# Shaping a minibinder for the cobalt import ATP-binding protein CbiO

The binder covers a largely helical surface of CbiO, where hydrophobic patches lie among charged side chains and exposed backbone groups. Everything said here about structures and binding comes from computational prediction rather than measurement.

Target sequence: MSCSVSLKNVTAKIGERTLFENLNLSIGHKEKIAIIGANGVGKTTLLEIIAGLNANFDGDIELFHENVNDPKIYSKYRRLVGFLFQNSDEQFICPNVFDDIAFGLLASGVSQSEAKKRAEFMLNELEISHLKDKIVYNLSGGEKKLVALAGVLVMEPKILLFDEPTGGLDENMQKRLTKILQKLEKSIIIVSHDRAFLECVVTKFYTLTPNGLIS

Starting minibinder, 90 residues: SLRKLIRRVLREAAEEEGYADLVQDDDDDDDENFKIGLNPAQLRKVAKKVIKKALKILREEGDEEGAANLESVLLEFLADNREGPDVDVR

Here is the predicted structure of the unmutated complex.
């Protein structure tokens, strides 16, 4: 098994305007790659298409060698794709940090005792257990990012999509995020303008243009 | 009831996000025929919208108990109406 994500001749539009066309991409098992490019070229839209958040495209998307263009087929893979939004406040559902991290597990029918166990483990893994009882909206930008990341990782996705994950982080928090991402054994696609950060995490760069990806 | 409000608002939120095909709601009289196939990112987008919409309604109606219980009832509703297990990948 060599591919976790495959895009074949993908064309994305906003209204009647084409953002990019004929985009091809293959992401291998546990491969970490970056998407760079000009503002407004469609980097966030590309991530949203892969995440099943945007169906306004032509072409084919495969997860684990199965075509998932049909939303019902995509739904079978629903827990395997994690998405970290650029704005952490858009990520949060619950005001309490612990409750927000456990939300997806509880909504999936995981028992309260097991969800508590997994959320506590994730808080410990990210070294944010001290935030457990705090209100997400009162956190610093870096703390918000780590809490949001905990909520994504606790679901044990195989594919991770990051939209500008270092935006607004100070140097110390960026180093913490870098170390976390380096250790993850998952397929990762990162959109970022931070070349130094990307060079520490990814092994391959693609530039998004209106005519697809250039490596 | 709070569950009926959640069901209606969730259907609206999913439709607004373009996920109508991932929410099955075929029986007006039976909450148990409601099914949700959203992935974690879709679910967070929809649930956030549900909470916002439902809180507005409950507070306009002066239902502070409903507002206080919204999160827990939403979680129970989502867990009760989830689709089956995900595909296992190697």
């Amino acid at each position: 098994m060599s591919c976790s994500v495959s895009l074949k001749n993908v064309t994305a539009k906003i209204g009647e305007r084409t953002l990019f066309e004929n985009l091809n991409l293959s992401i291998g098992h546990k491969e970490k790659i970056a998407i760079i490019g000009a503002n407004g070229v469609g980097k966030t839209t590309l991530l949203e298409i892969i995440a099943g958040l945007n169906a306004n495209f032509d072409g084919d998307i495969e997860l684990f060698h199965e075509n998932v263009n049909d939303p019902k087929i995509y739904s079978k893979y629903r827990r395997l794709v994690g998405f970290l939004f650029q704005n952490s406040d858009e990520q949060f559902i619950c005001p309490n940090v612990f409750d927000d991290i456990a939300f997806g597990l509880l909504a999936s029918g995981v028992s309260q005792s097991e969800a508590k166990k997994r959320a506590e483990f994730m808080l410990n893994e990210l070294e944010i257990s001290h935030l457990k009882d705090k209100i997400v909206y009162n956190l610093s930008g870096g703390e918000k990012k780590l809490v949001a990341l905990a909520g994504v990782l606790v679901m044990e996705p195989k594919i991770l999509l990051f939209d500008e994950p270092t935006g607004g982080l100070d140097e110390n928090m960026q180093k913490r995020l870098t170390k976390i991402l380096q250790k993850l054994e998952k397929s990762i696609i990162i959109v970022s303008h931070d070349r130094a950060f990307l060079e520490c995490v990814v092994t391959k760069f693609y530039t998004l243009t209106p005519n697809g990806l250039i490596s | 009831s709070l569950r009926k409000l959640i069901r209606r608002v969730l259907r609206e939120a999913a439709e607004e996000e373009g996920y109508a095909d991932l929410v099955q709601d075929d029986d007006d009289d039976d909450d148990e025929n409601f099914k949700i196939g959203l992935n974690p990112a879709q679910l967070r987008k929809v649930a956030k919208k549900v909470i916002k919409k439902a809180l507005k309604i409950l507070r306009e109606e002066g239902d502070e108990e409903g507002a206080a219980n919204l999160e827990s009832v939403l979680l129970e509703f989502l867990a009760d109406n989830r689709e089956g297990p995900d595909v296992d990948v190697r």

Binder helices 2 and 3 meet at target Phe103, and binder Arg44 forms a salt bridge with target Asp100. One binder loop reaches target Leu53 and Pro71, while the C-terminal tail runs along target Lys76 to Leu80.

## Step 1: Y19L, A47I and V87L

Q: What happens when the loop replacements Y19L and V87L accompany A47I in helix 2?

A: The modelled interface deteriorates sharply, and the start remains the running best. Originally, binder Tyr19, Ala47 and Val87 rest against target Leu53, Phe103 and Lys76–Tyr77, respectively. The variant cannot be placed reliably, so its contacts are unknown and no single replacement can be blamed.

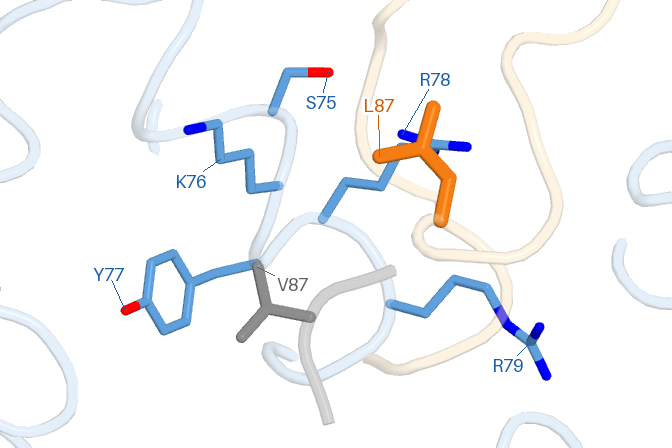
V87L is laid onto the earlier pose, with the old side chain gray, the new one orange and target residues, including Lys76 and Tyr77, blue. Each close-up shows one of several predicted models, with close polar atoms joined by dashes; the text goes by what most predictions agree on, which may be fewer bonds.

## Step 2: L75I

Q: How does L75I, which moves a side-chain branch in helix 3, fare?

A: It is predicted to bind more tightly and becomes the running best. Isoleucine keeps leucine's contacts with target Phe103 and Leu106 but leaves Ala107, against which binder Ala79 now settles. Binder Arg44 also reaches target Phe103, and binder Lys48 hydrogen-bonds to target Tyr137, suggesting that the new shape seats both helices better.

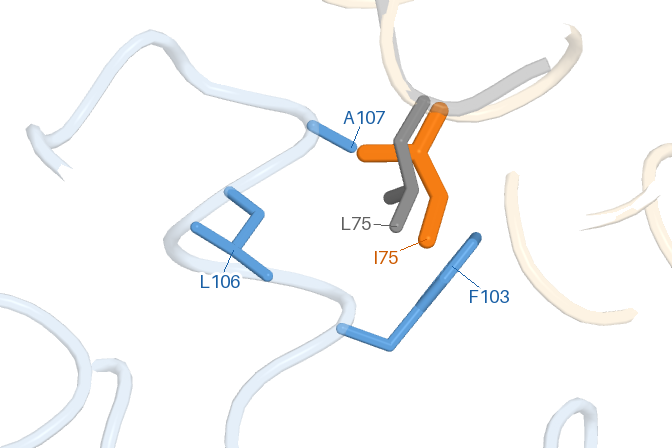
L75I is shown with target Phe103, Leu106 and Ala107.

## Step 3: A41I

Q: What does a larger side chain in helix 2, A41I, do?

A: The modelled interaction gets weaker, so alanine stays. Alanine touches target Leu53, and isoleucine adds Val81, Phe83 and Phe85. Elsewhere, however, hydrogen bonds to target Ser75 and Tyr137 vanish, and binder Lys45 leaves target Phe85. The extra bulk may displace its neighbours.

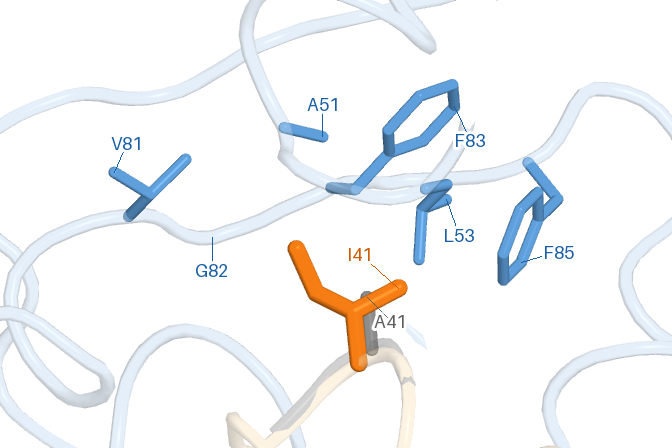
A41I appears among target Leu53, Val81, Phe83 and Phe85.

## Step 4: Y19Q, L22E and L78I

Q: What follows from Y19Q and L22E in the loop, with L78I in helix 3?

A: The variant is far inferior by the score and is dropped. Beforehand, binder Tyr19 and Leu22 cover target Leu53 and Pro71, while binder Leu78 meets target Phe103 and Ala107. Polar residues may suit the loop's nonpolar partners poorly, but with three replacements and no dependable pose, the cause stays open.

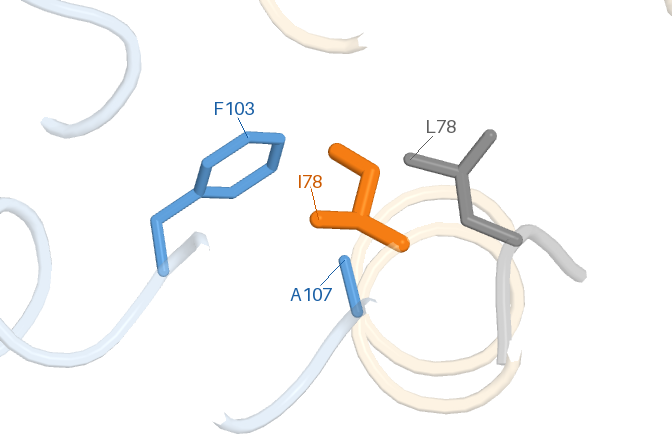
L78I is overlaid on the earlier pose beside target Phe103 and Ala107.

## Step 5: A79Y

Q: How does helix 3 respond to A79Y?

A: Predicted binding is much weaker, and Ala79 is retained. Alanine lies against target Ala107 and shares a backbone hydrogen bond with it, whereas tyrosine contacts target Gly109 instead. Binder Asp86 also loses its salt bridge to target Arg78. The ring is probably too large for such a close backbone approach.

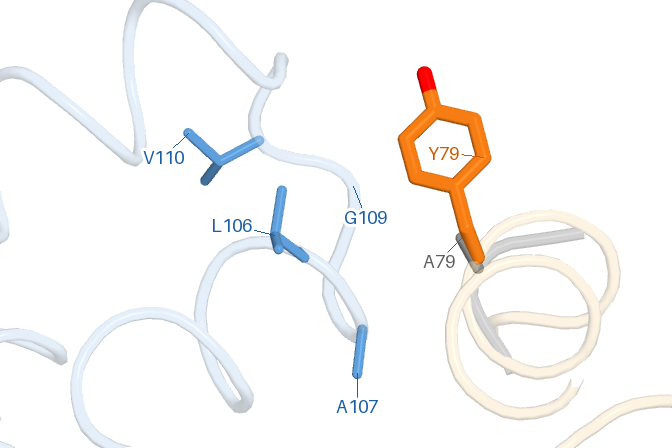
A79Y is drawn with target Leu106, Ala107 and Gly109.

## Step 6: L38H

Q: What comes of L38H, in the loop before helix 2?

A: The modelled interface deteriorates greatly, leaving the running best unchanged. Leucine only grazes target Arg78, yet the histidine variant has no trustworthy placement. That faint contact does not explain the result.

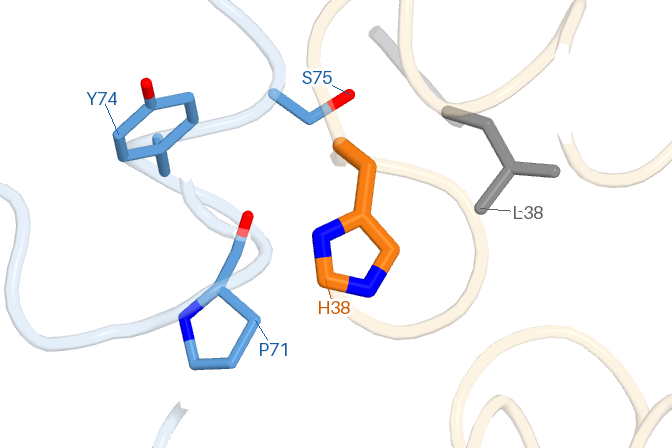
L38H is superimposed on the earlier pose near target Pro71, Tyr74 and Ser75.

## Step 7: I51V, R82K and E83R

Q: What is the effect of I51V in helix 2 with R82K and E83R in the tail?

A: The modelled interaction gets far weaker, and none is kept. Binder position 51 skims target Ile93 either way. Binder Lys82 loses arginine's hydrogen bond to the backbone of target Ser108 and sits near the positive target Arg78, while binder Arg83 loses glutamate's hydrogen bond to target Ser75. Repulsion and lost bonds plausibly contribute, though the replacements are not tested separately.

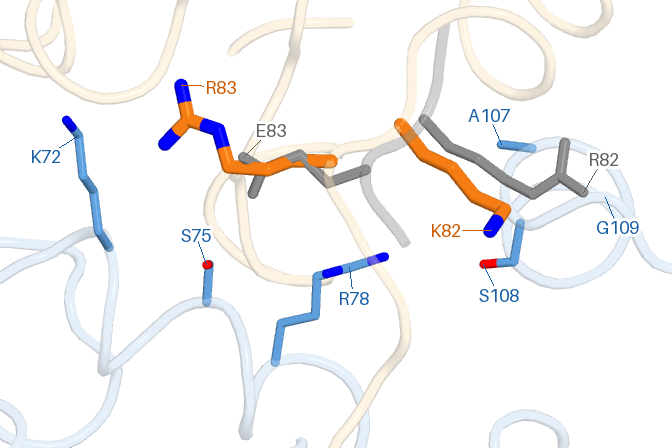
R82K and E83R are shown with target Ser75, Arg78 and Ser108.

## Step 8: L22Y

Q: What does an aromatic ring in the loop, L22Y, change?

A: The modelled interface improves greatly, giving a new running best. Leucine touches target Pro71, while tyrosine covers both Pro71 and Tyr74. Binder Asp21 joins in at target Pro71, and binder Lys48 gains target Ile93, although a salt bridge to target Arg78 is lost. A broad ring likely complements the proline and aromatic surfaces here.

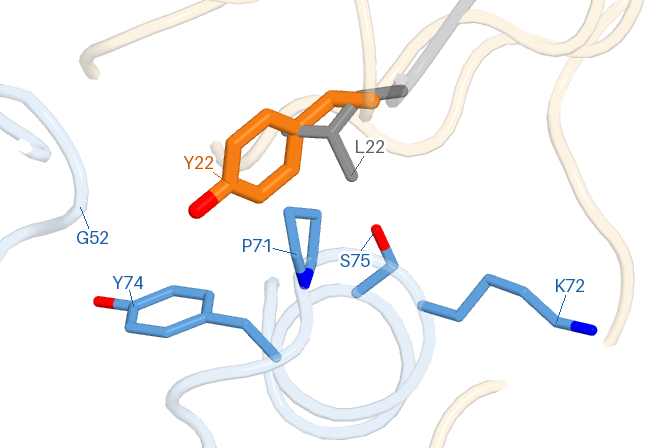
L22Y appears beside target Pro71 and Tyr74.

## Step 9: R44K

Q: How does R44K, which preserves a positive charge in helix 2, compare?

A: It is predicted to bind more weakly, so arginine stays. Lysine keeps the contacts with target Gln91 and Ile93, but loses the salt bridge and backbone hydrogen bond to Asp100, along with the packing against Phe103. Arginine's longer reach and forked tip appear to matter beyond charge alone.

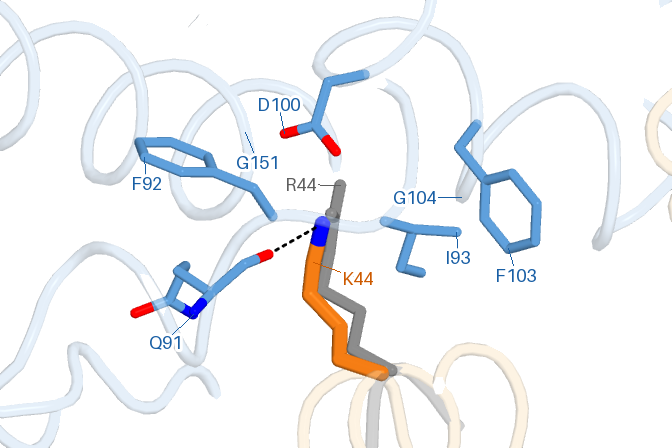
R44K is drawn among target Gln91, Ile93, Asp100 and Phe103.

## Step 10: Y19L, K45L and E71M

Q: What results from combining Y19L in the loop, K45L in helix 2 and E71M in helix 3?

A: The modelled interaction gets stronger, and all three enter the running best. Binder Leu19 gives up tyrosine's hold on target Leu53 and only brushes Gly52. Binder Leu45, like lysine, meets target Phe85. Binder Met71 keeps target Cys94, adds Ile93 and removes a negative charge near Asp99. That relief may help, but no variant isolates it.

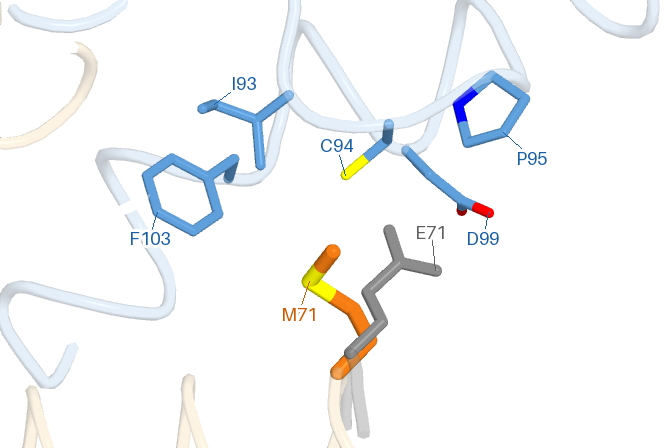
E71M is shown with target Ile93, Cys94 and Asp99.

## Step 11: Y22L

Q: What happens when Y22L returns leucine to the loop?

A: The design is inferior by the score, and Tyr22 remains. This time leucine reaches both target Pro71 and Tyr74, so merely touching them seems insufficient, and the ring may fit them better. Among other shifts, binder Gly37 loses its hydrogen bond to target Ser75.

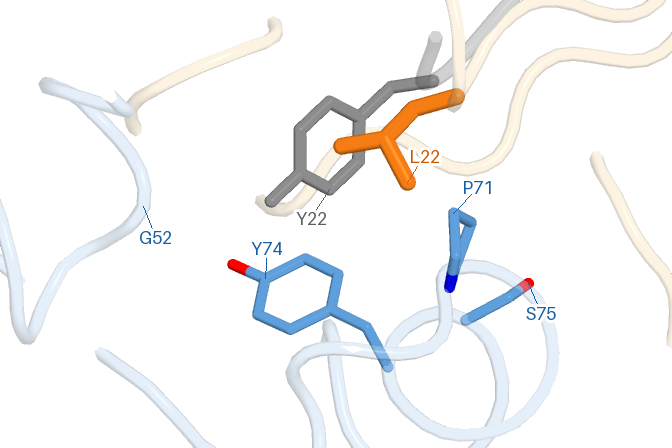
Y22L appears with target Pro71, Tyr74 and Ser75.

## Step 12: D86N

Q: What does removing a tail charge with D86N do?

A: Predicted binding is about the same, so Asp86 stays. Aspartate touches target Lys76 and forms a salt bridge with Arg79. Asparagine lies against target Arg78 and Arg79 and hydrogen-bonds to the latter's backbone, which may compensate.

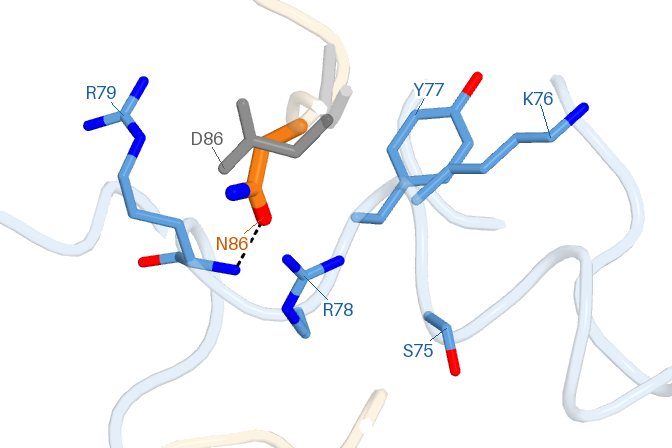
D86N is drawn beside target Lys76, Arg78 and Arg79.

## Step 13: R90Y

Q: How does R90Y, at the binder's C terminus, fare?

A: It is roughly level by the score and is not adopted. Arginine hardly reaches target His29, and tyrosine only skims His29 and Lys158, consistent with a peripheral position.

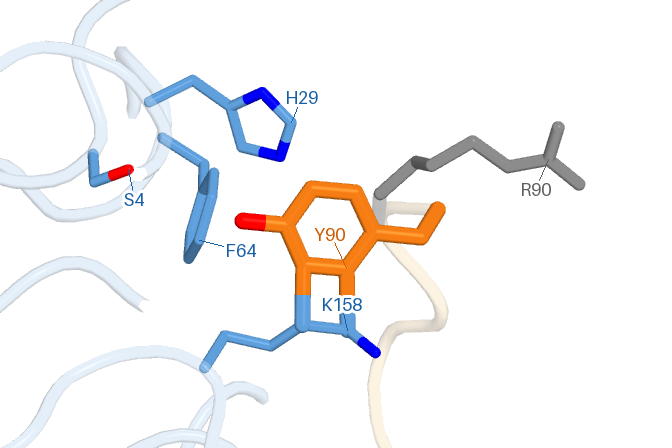
R90Y is shown near target His29 and Lys158.

## Step 14: L45I

Q: What comes of L45I in helix 2?

A: The modelled interface holds steady, and leucine is kept. Both side chains meet target Phe85. Isoleucine also reaches target Leu53, without evident benefit.

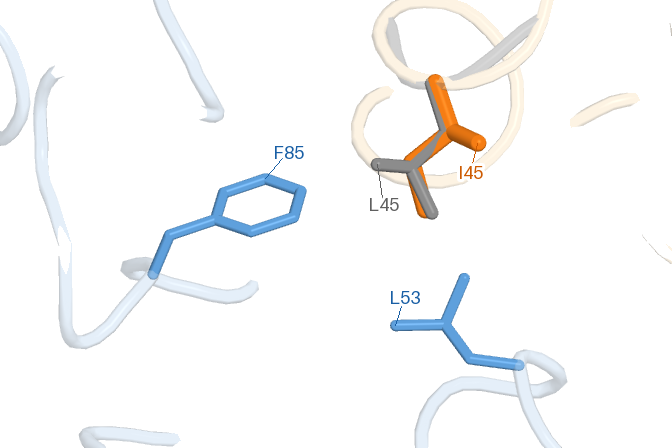
L45I appears with target Leu53 and Phe85.

## Step 15: D80E

Q: What does lengthening an acidic side chain in helix 3, D80E, do?

A: The modelled interaction is essentially unchanged, so Asp80 remains. Neither residue makes a lasting target contact, which probably explains the tie, although binder Ala47 regains target Phe103.

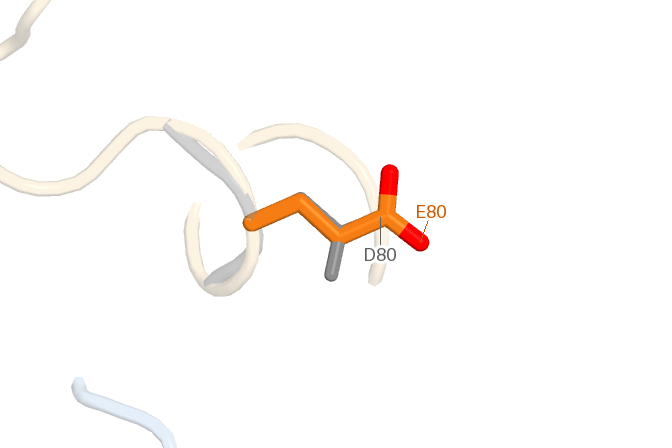
D80E is shown with no target residue close enough to draw.

## Step 16: L45R

Q: How does helix 2 take a positive charge through L45R?

A: The variant is predicted to bind about as tightly, and the running best stands. Arginine trades leucine's contact with target Phe85 for packing against Leu53 and a salt bridge with Glu48, apparently an even exchange.

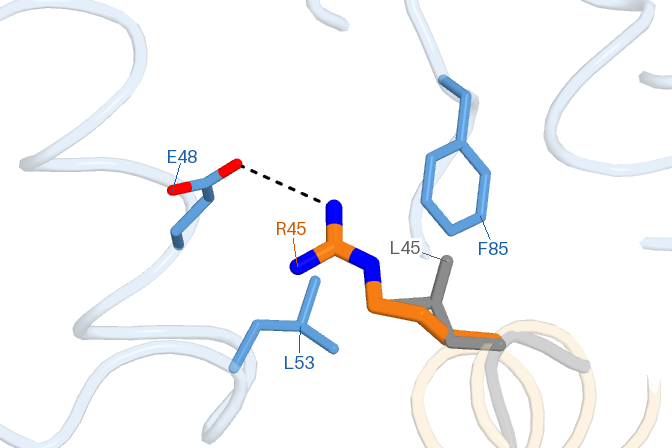
L45R is drawn with target Glu48, Leu53 and Phe85.

## The overall best design

The best design carries Y19L, L22Y, K45L, E71M and L75I. It is far superior to the start by the score, and its interface is predicted with confidence.

Its sequence: SLRKLIRRVLREAAEEEGLADYVQDDDDDDDENFKIGLNPAQLRLVAKKVIKKALKILREEGDEEGAANLMSVLIEFLADNREGPDVDVR

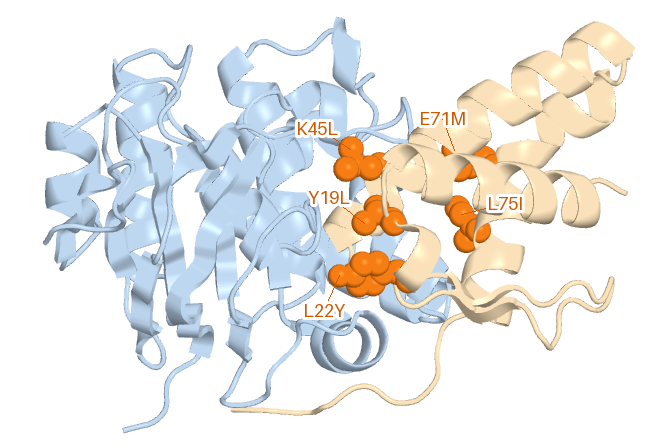
The whole complex shows the target in pale blue and the binder in pale orange, with side chains that differ from the start as orange spheres.

## What CbiO wants from a binder

The predictions favor tyrosine at binder position 22 against target Pro71 and Tyr74, arginine at binder position 44 reaching target Asp100, and isoleucine at binder position 75 against target Phe103 and Leu106. Binder Leu43 and Leu78 complete that hydrophobic cluster. Uncharged Met71 on the binder may suit the surface near target Asp99, though its support comes from a combined step. Binder position 45 accepts leucine, isoleucine or arginine, and positions 80, 86 and 90 tolerate the replacements tried.

The predictions also favor keeping binder Leu38, the small alanines at 41 and 79, and the tail's hydrogen bonds. They argue against the bulkier residues tried at those alanines and, less certainly, against polar replacements at binder positions 19 and 22 or added positive charge near target Arg78.